# Changing an antibody's interface with a Streptomyces PqqD family protein

The target, a PqqD family protein from Streptomyces: MVLHSIRRTARRTGGERPPQKAVVEGLRAEPDLMAKVLPDGRLDLFSPRTGIRHRCGPLGTSMWIALQQNDWDPGRAAAELAPLWGGDEEGIRAELNGWVGEFLAAGLLTIRPH

The starting antibody Fv: VH: QVQLQESGPGLVKPSETLSLTCTVSGFPIEFTILHWVRQAPGKGLEWLGVIFFPPLTNYNTPFTSRLTISVDTSKNQFSLKLSSVTAADTAVYYCARSRSGAFEHWGQGTLVTVSS VL: EIVLTQSPDFQSVTPKEKVTITCRASQSVGYYLHWYQQKPDQSPKLLIKHADTLHSGIPSRFSGSGSGTDFTLTINSLEAEDAATYYCQQSRKSPRTFGQGTKLEIK

The two are predicted to dock like this:
């Protein structure tokens, strides 16, 4: 996992304030990224600008789509997915944070401050 | 600009299968989260189910035995099949695209009447 | 299933008045509550997402507030074109559910 540089965790002792999560603002896809879902559910990503090629399995496909449709916000994506999968929203959010890091490390996402 | 349009027969006989198609333009459906929602005449809105890739579906509980949502990426379409219909299934059927849980794009809706 | 109860069911209002519609959830939905406008024979139109975020292209006279279980849609200077039925919808849990609707008529 190569995401430690963008991840933060804050402890919470039962107050009303939610735990601090790794919040990566200014996330966006690499410009002109070409994306294709293969017949077996895998996702092909290619940046003609950088030459980067990446392929992920069906789980990565779903995570990419959920993030893309939710402005690359793992919290919003988790809220959308958890009711559909019957899963724990916090666990799904943690997994989505992991996928953001993998996509960042692969050069498929970038971070821009305002 | 994303646009959605429902098509299919407006009249279906009881016990038969209601079949509708939603054509999506302006965005590839494999990168969308797509829903069916219906509204019985004079009634409120009822969520039926969702599909997104790789094909994952989730159906509202009363429909799990009768409802199938599927996709045809080559035509940028997704479909609804509701089997064993009764008069209670008479409604305007909408396809919709969600972002962050909100239905940001809706089709115009198509009335399906279940009648002998 | 999360039940959304709107109030009032119906309201007849004068143009330029302030209108308030409420939506109460049977259990917390956090901020995952959205508002729609539906005119006769038309599809719903998204007004407010995530309790208080105005959707693109929606007039600023519309606003939303609330979190958890209690939510409000406000129209701050009603226009004749605002005659419609208004629905809240939650996306916190499956199934997605809608309130029963609030019909506004313009006097």
């Amino acid at each position: 996992m190569v995401l430690h540089s963008i991840r933060r965790t804050a402890r919470r002792t039962g107050g009303e304030r939610p735990p601090q999560k790794a919040v990566v603002e200014g996330l966006r896809a690499e410009p002109d990224l070409m994306a294709k879902v293969l017949p077996d559910g895998r996702l092909d990503l290619f940046s003609p600008r950088t030459g980067i090629r990446h392929r992920c399995g069906p789980l990565g496909t779903s995570m990419w789509i959920a993030l893309q449709q939710n402005d690359w916000d793992p919290g919003r994506a988790a809220a959308e997915l958890a009711p559909l999968w019957g899963g724990d929203e916090e666990g799904i959010r943690a997994e989505l944070n992991g996928w953001v890091g993998e996509f960042l490390a692969a050069g498929l996402l970038t971070i821009r401050p305002h | 600009q994303v646009q959605l349009q429902e098509s299919g027969p407006g009249l279906v006989k009881p016990s038969e299968t209601l079949s509708l198609t939603c054509t999506v333009s302006g965005f590839p459906i494999e990168f969308t989260i797509l829903h069916w929602v219906r509204q019985a005449p004079g009634k409120g809105l009822e969520w039926l189910g969702v599909i997104f890739f790789p094909p994952l579906t989730n159906y509202n509980t009363p429909f799990t035995s009768r409802l199938t949502i599927s996709v045809d990426t080559s035509k940028n379409q997704f479909s609804l099949k509701l089997s064993s219909v009764t008069a209670a299934d008479t409604a305007v059927y909408y396809c919709a695209r969600s972002r962050s849980g909100a239905f940001e794009h809706w089709g115009q809706g198509t009335l399906v009447t279940v009648s002998s | 299933e999360i039940v959304l109860t709107q109030s009032p069911d119906f309201q007849s209002v004068t143009p330029k008045e302030k209108v308030t519609i409420t939506c109460r959830a049977s259990q917390s939905v956090g901020y995952y509550l959205h508002w729609y406008q539906q005119k006769p024979d038309q599809s719903p139109k998204l007004l407010i997402k995530h309790a208080d975020t105005l959707h693109s292209g929606i007039p600023s006279r519309f606003s939303g507030s609330g979190s958890g279980t209690d939510f409000t849609l406000t129209i701050n200077s009603l226009e004749a074109e605002d005659a419609a039925t208004y629905y809240c919808q939650q996306s916190r849990k499956s199934p997605r559910t809608f309130g029963q609707g609030t019909k506004l008529e313009i006097k």

All structures and binding effects here are computed predictions, not laboratory measurements. The prefixes H: and L: mark the antibody's heavy and light chains, each numbered sequentially; target residues have no prefix.

At the starting site, H:Phe31 rests against Ala35, Lys36, Val37, Leu43 and Ile65. CDR-H2 covers helical residues including Ser62, Leu81, Leu84 and Trp85, while CDR-H3 meets the polar Gln69, Asn70, Asp71 and Glu80. The light chain reaches Arg76, Ala79, Pro83 and Glu89. Each candidate is built on and compared with the baseline, the best design so far.

## H:Phe31Tyr

With H:Phe31Tyr, predicted affinity falls. The added hydroxyl may suit the largely nonpolar patch around Val37 and Leu43 poorly, but this complex cannot be modelled reliably, so the explanation is tentative. Phenylalanine stays.

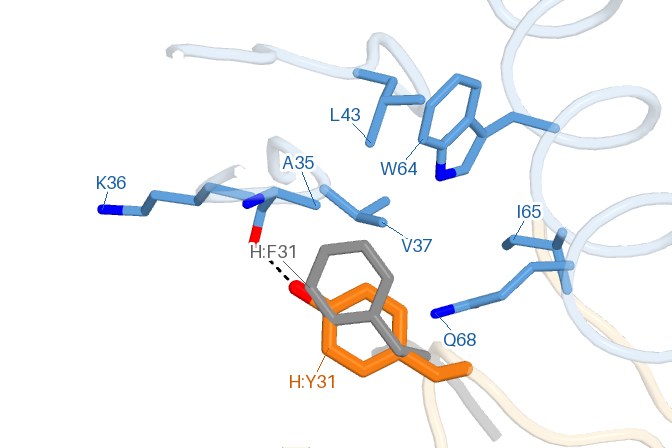
H:Phe31Tyr near Ala35, Val37, Leu43 and Ile65, with the old side chain gray, the new one orange and target residues blue. In every panel, a dashed line is a polar contact in that particular model; the text follows the consensus of the predictions, so the two can differ.

## L:Arg92Lys

L:Arg92Lys leaves predicted affinity about the same. Either side chain forms a salt bridge from CDR-L3 to Glu89, suggesting that the two positive groups are interchangeable here. The baseline keeps arginine.

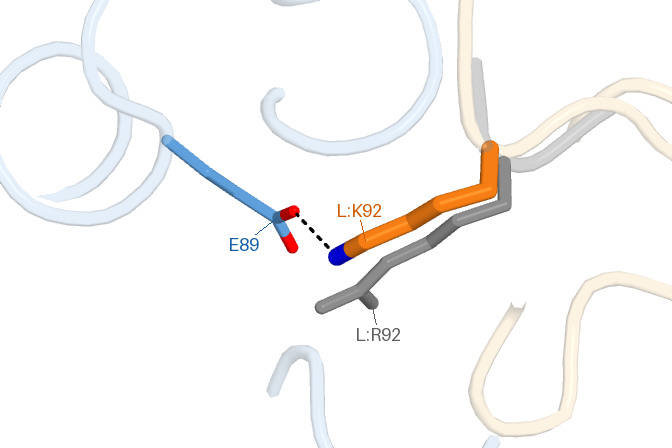
L:Arg92Lys beside Glu89.

## H:Thr32Val

H:Thr32Val is predicted to boost binding greatly and becomes the baseline. Both residues only graze Gln69, so direct contact does not explain the gain. Replacing a hydroxyl with a methyl in CDR-H1 may act through neighbouring loops: H:Phe52 now meets Ile65, H:Pro54 meets Gly41 and H:Ser100 meets Arg76, although H:Val50 leaves Leu84.

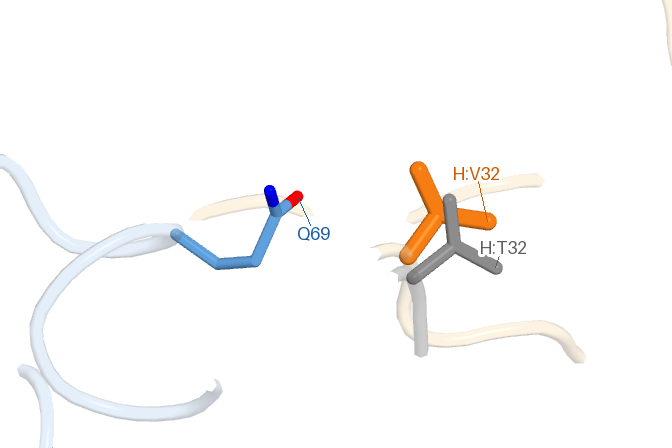
H:Thr32Val beside Gln69.

## L:Arg96His

The L:Arg96His candidate is predicted to bind more tightly and is carried forward. This CDR-L3 position trades a salt bridge with Glu80 for packing against Pro83. Elsewhere, H:Phe31 gains Trp64 and a backbone hydrogen bond to Gln68, and H:Val32 settles against Gln69, while some other heavy-chain packing is lost. The bridge may be dispensable because CDR-H3 also supplies Glu80 with polar partners.

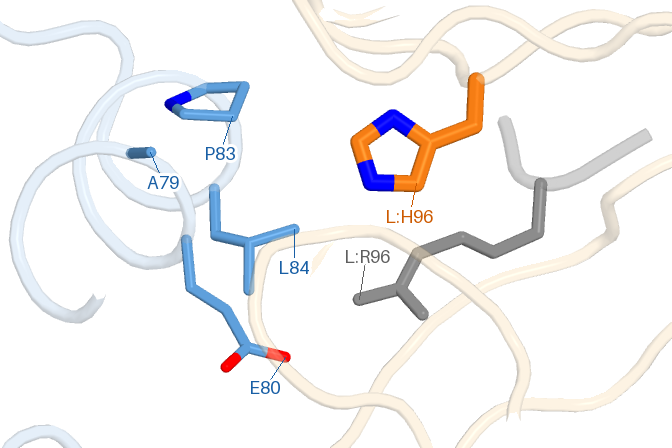
L:Arg96His with Ala79, Glu80, Pro83 and Leu84.

## H:Phe52Leu/H:Phe53Leu/L:Tyr31Asp

Predicted binding holds steady with H:Phe52Leu/H:Phe53Leu/L:Tyr31Asp, and the baseline stands. H:Leu52 keeps Ser62 and Trp85 but exchanges Leu81 and Leu84 for Ile65. H:Leu53 keeps Val37 while losing the backbone hydrogen bond to Ser62, and L:Asp31 gives up the tyrosine's contact with Arg17. The leucines may preserve enough nonpolar surface to compensate.

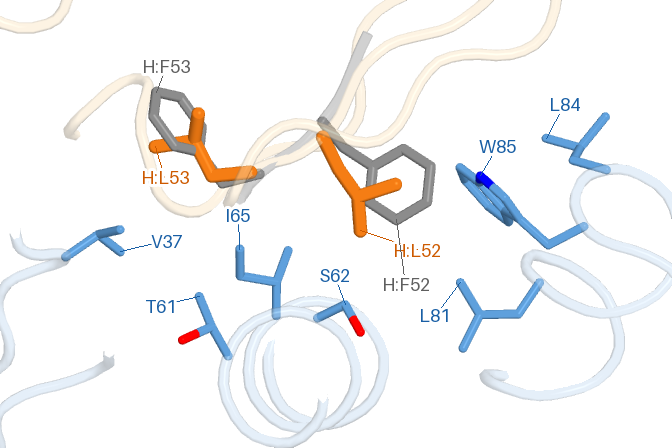
H:Phe52Leu/H:Phe53Leu among Val37, Ser62, Ile65 and Trp85.

## H:Val32Thr

Under H:Val32Thr, the modelled interaction gets weaker, so valine stays. Packing against Gln69 dwindles to a light touch, and H:Phe31 loses its backbone hydrogen bond to Gln68. New light-chain bonds to Arg76 and Glu89 apparently fail to offset this looser fit of CDR-H1.

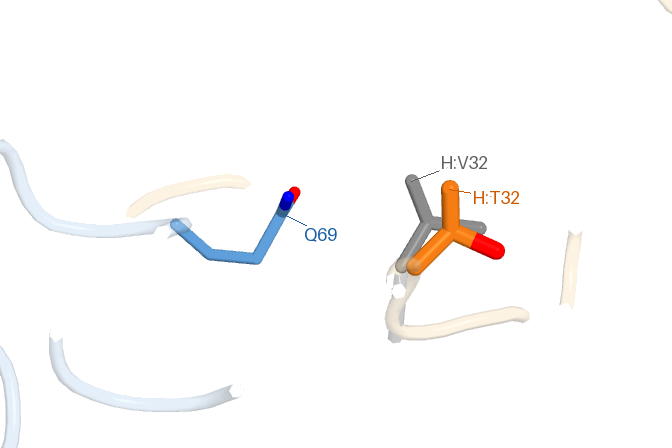
H:Val32Thr next to Gln69.

## H:Arg97Leu/L:Ser28Gln/L:Asp52Gln

H:Arg97Leu/L:Ser28Gln/L:Asp52Gln is a poorer predicted binder and is set aside. Leucine cannot reproduce the arginine's hydrogen bond to Gln69, and neutral L:Gln52 loses the salt bridge to Arg17. Light-chain position 28 has no lasting contact in either form. The lost polar pairs are plausible causes, but neither is isolated.

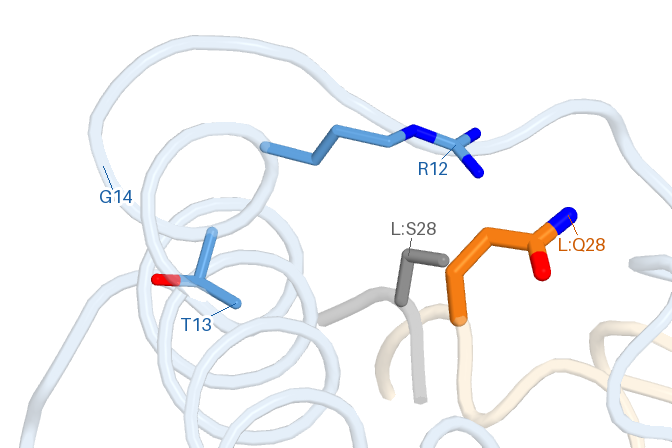
L:Ser28Gln near Arg12, Thr13 and Gly14.

## H:Ile33Phe

H:Ile33Phe makes little difference to predicted affinity, leaving the baseline as it is. Isoleucine lies against Ile65 and Glu80; the larger ring reaches Ala66, Gln69, Glu80 and Leu84, and the antibody shifts on the target. CDR-H2 gains packing, but H:Phe31 loses Trp64 and Gln68, and H:Val32 loses Gln69. These effects may cancel.

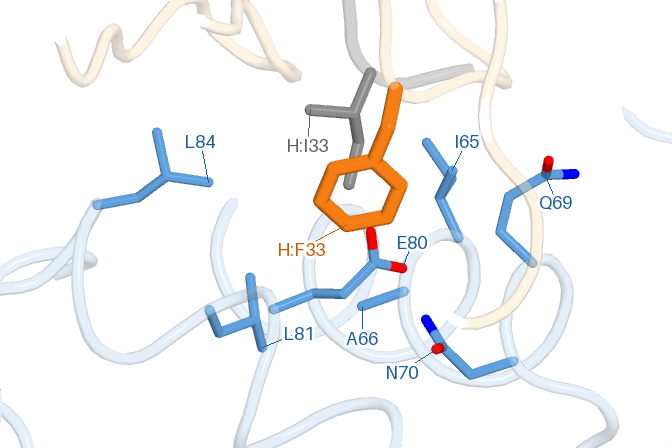
H:Ile33Phe among Ile65, Ala66, Gln69, Glu80 and Leu84.

## L:Ser28Tyr

With L:Ser28Tyr, the modelled interaction is about as strong as before. Serine in CDR-L1 makes no consistent contact, and tyrosine merely brushes Gly14 and Gly15, probably burying too little surface to matter. Serine remains.

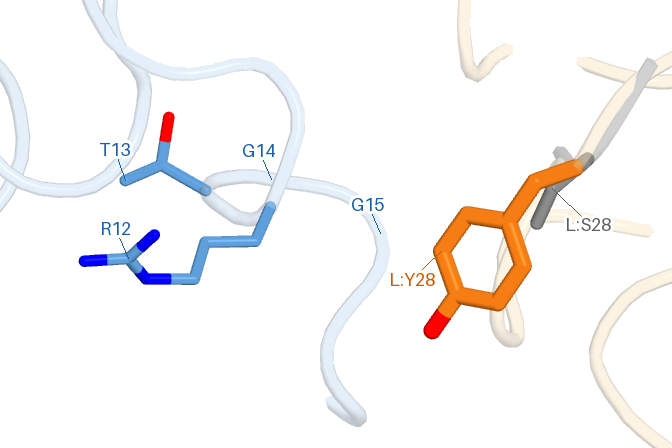
L:Ser28Tyr near Arg12, Thr13, Gly14 and Gly15.

## H:Phe31Leu/H:Arg97Gly/L:Asp52Tyr

H:Phe31Leu/H:Arg97Gly/L:Asp52Tyr is predicted to diminish binding and is dropped. H:Leu31 retains Ala35 and the backbone hydrogen bonds, but no longer covers Lys36, Val37, Leu43 or Trp64 as the broader ring does. H:Gly97 loses the hydrogen bond to Gln69, and L:Tyr52 the salt bridge to Arg17. Any of these losses could contribute.

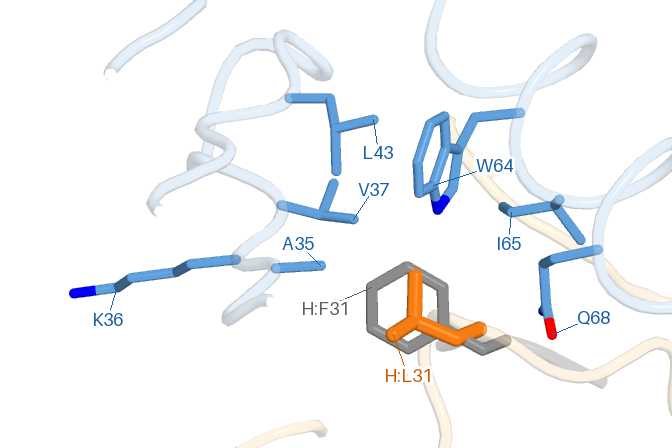
H:Phe31Leu with Ala35, Lys36, Val37, Leu43 and Trp64.

## H:Phe31Tyr/H:Pro54Val/H:Leu56Asp

With H:Phe31Tyr/H:Pro54Val/H:Leu56Asp, predicted affinity falls sharply, and the baseline is retained. Tyrosine hydrogen-bonds to the backbone of Ala35 and Val37 but loses packing with Lys36, Leu43 and Trp64. H:Val54 lacks the proline's contacts with Gly41 and Pro58. H:Asp56 leaves Trp85 for Leu3 and a salt bridge to Arg7. Together, the new polar bonds seem a poor exchange for nonpolar packing.

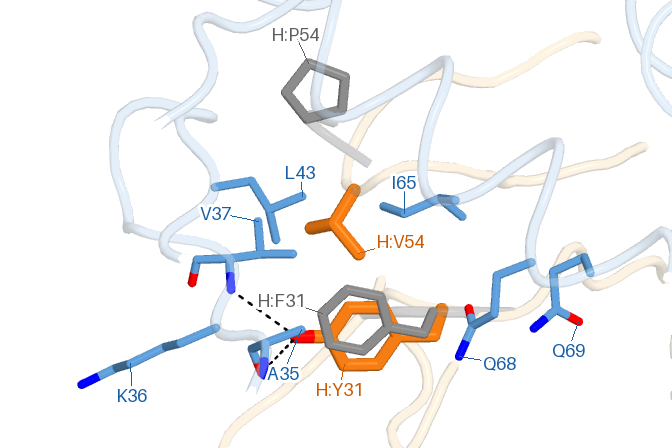
H:Phe31Tyr/H:Pro54Val with Ala35, Val37, Ile65 and Gln69.

## H:Phe52Tyr/H:Phe53Val/L:Tyr31Val

The H:Phe52Tyr/H:Phe53Val/L:Tyr31Val candidate is predicted to bind far more weakly and is discarded. H:Tyr52 hydrogen-bonds to Trp85 and gains Ile65 but loses Leu84. H:Val53 loses the backbone bond to Ser62, and L:Val31 loses Arg17. The earlier double-leucine candidate tolerates similar losses, so the cost may lie in burying a hydroxyl or in valine's short, branched shape.

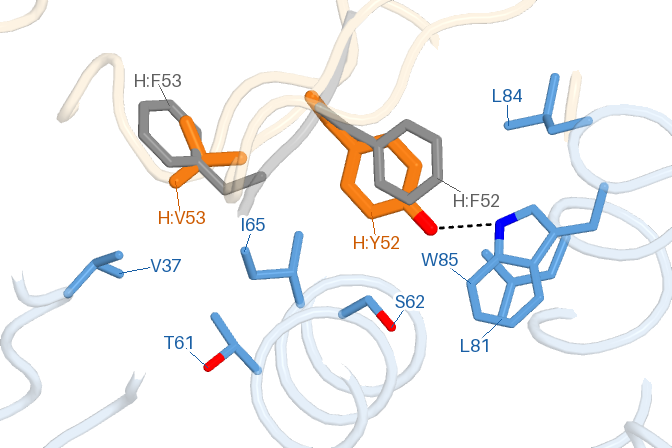
H:Phe52Tyr/H:Phe53Val among Val37, Ser62, Leu84 and Trp85.

## H:Arg99Thr

H:Arg99Thr gives a poorer predicted binder, so arginine stays. In CDR-H3 it forms a salt bridge with Asp71 and hydrogen-bonds to the Gln69 backbone, whereas threonine only rests against Gln69. This single change suggests that length and positive charge are valuable here.

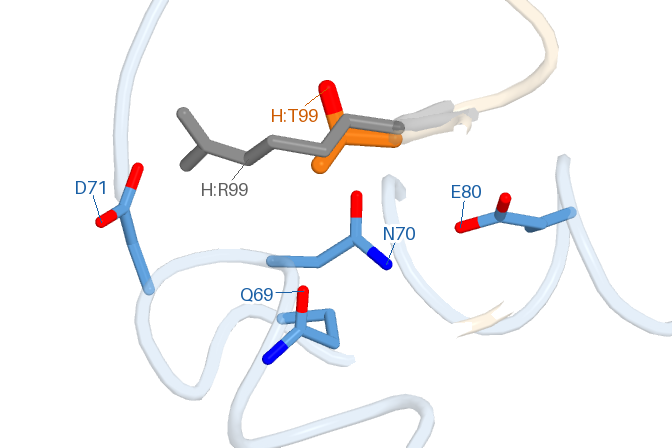
H:Arg99Thr near Gln69, Asn70, Asp71 and Glu80.

## H:Val32Thr/H:Ile33Phe/L:Ser91His

With H:Val32Thr/H:Ile33Phe/L:Ser91His, predicted affinity rises, and all three changes enter the baseline. The antibody shifts, with H:Phe33 again spanning Ala66, Gln69, Glu80 and Leu84. H:Thr32 packs against Gln69 as valine does, and adds a hydrogen bond. L:His91 skims Ala79 and Glu80, where serine skims Ala79 and Pro83.

Individually, H:Val32Thr lowers predicted affinity and H:Ile33Phe is neutral. The shift may let threonine use its hydroxyl, but L:Ser91His is never tested alone, so the credit belongs to the combination.

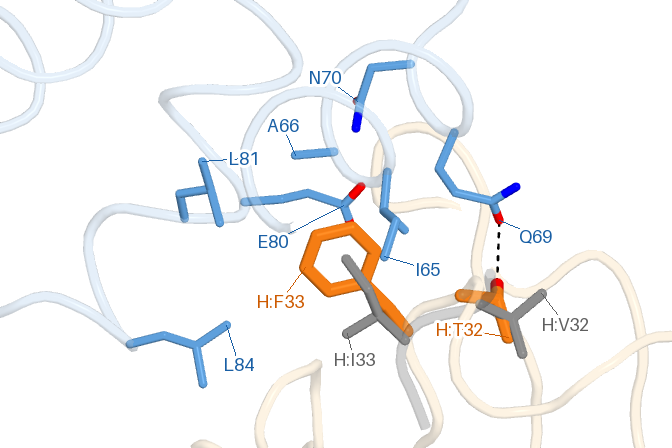
H:Val32Thr/H:Ile33Phe among Ala66, Gln69, Glu80 and Leu84.

## L:His91Lys

L:His91Lys is a comparable predicted binder, and histidine is kept. Lysine turns a glancing contact with Glu80 into a salt bridge, but H:Gly101 loses its backbone hydrogen bond to that residue. H:Ser100 also switches from Asn70 to Asp71, and H:Leu56 leaves Trp85. The added charge seems to swap partners without net benefit.

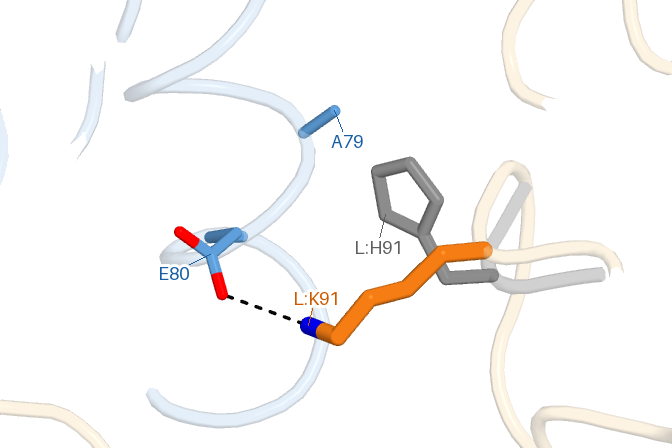
L:His91Lys beside Ala79 and Glu80.

## The resulting design

The best design overall is the H:Val32Thr/H:Ile33Phe/L:Ser91His candidate. It differs from the start by H:Ile33Phe/L:Ser91His/L:Arg96His and is predicted to bind far more tightly.

Its sequence: VH: QVQLQESGPGLVKPSETLSLTCTVSGFPIEFTFLHWVRQAPGKGLEWLGVIFFPPLTNYNTPFTSRLTISVDTSKNQFSLKLSSVTAADTAVYYCARSRSGAFEHWGQGTLVTVSS VL: EIVLTQSPDFQSVTPKEKVTITCRASQSVGYYLHWYQQKPDQSPKLLIKHADTLHSGIPSRFSGSGSGTDFTLTINSLEAEDAATYYCQQHRKSPHTFGQGTKLEIK

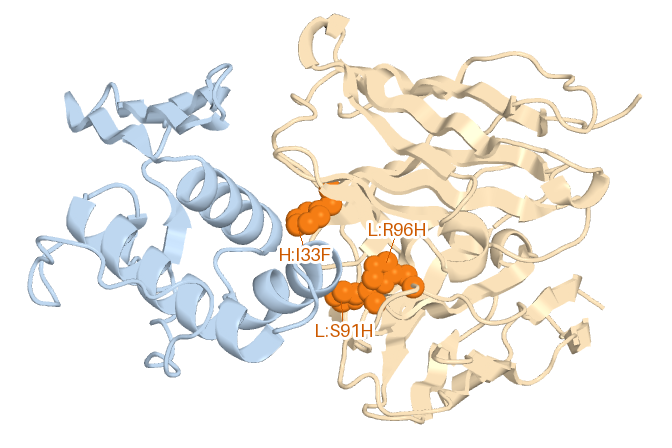
The whole final complex, with the target pale blue, the antibody pale orange and side chains that differ from the start as orange spheres.

## What this target wants from a binder

The predictions favor nonpolar packing from the heavy chain: H:Phe31 on the Val37 and Leu43 patch, H:Phe52 and H:Phe53 around Ser62 and Ile65, and H:Leu56 against Trp85. Leucines at H:52 and H:53 are tolerated in one combination. The preference at H:32 depends on context, with valine favored beside H:Ile33 and threonine working alongside H:Phe33 and L:His91.

They also favor polar partners in CDR-H3, most clearly H:Arg99 for Asp71 and, less certainly, H:Arg97 for Gln69. In the light chain, histidine is preferred to arginine at L:96, while arginine or lysine serves at L:92.

The predictions argue against tyrosine at H:31 and threonine at H:99. Combined changes also cast doubt on shrinking H:Phe31 or making CDR-H2 more polar. An extra salt bridge or hydrogen bond is best weighed against the contacts it displaces.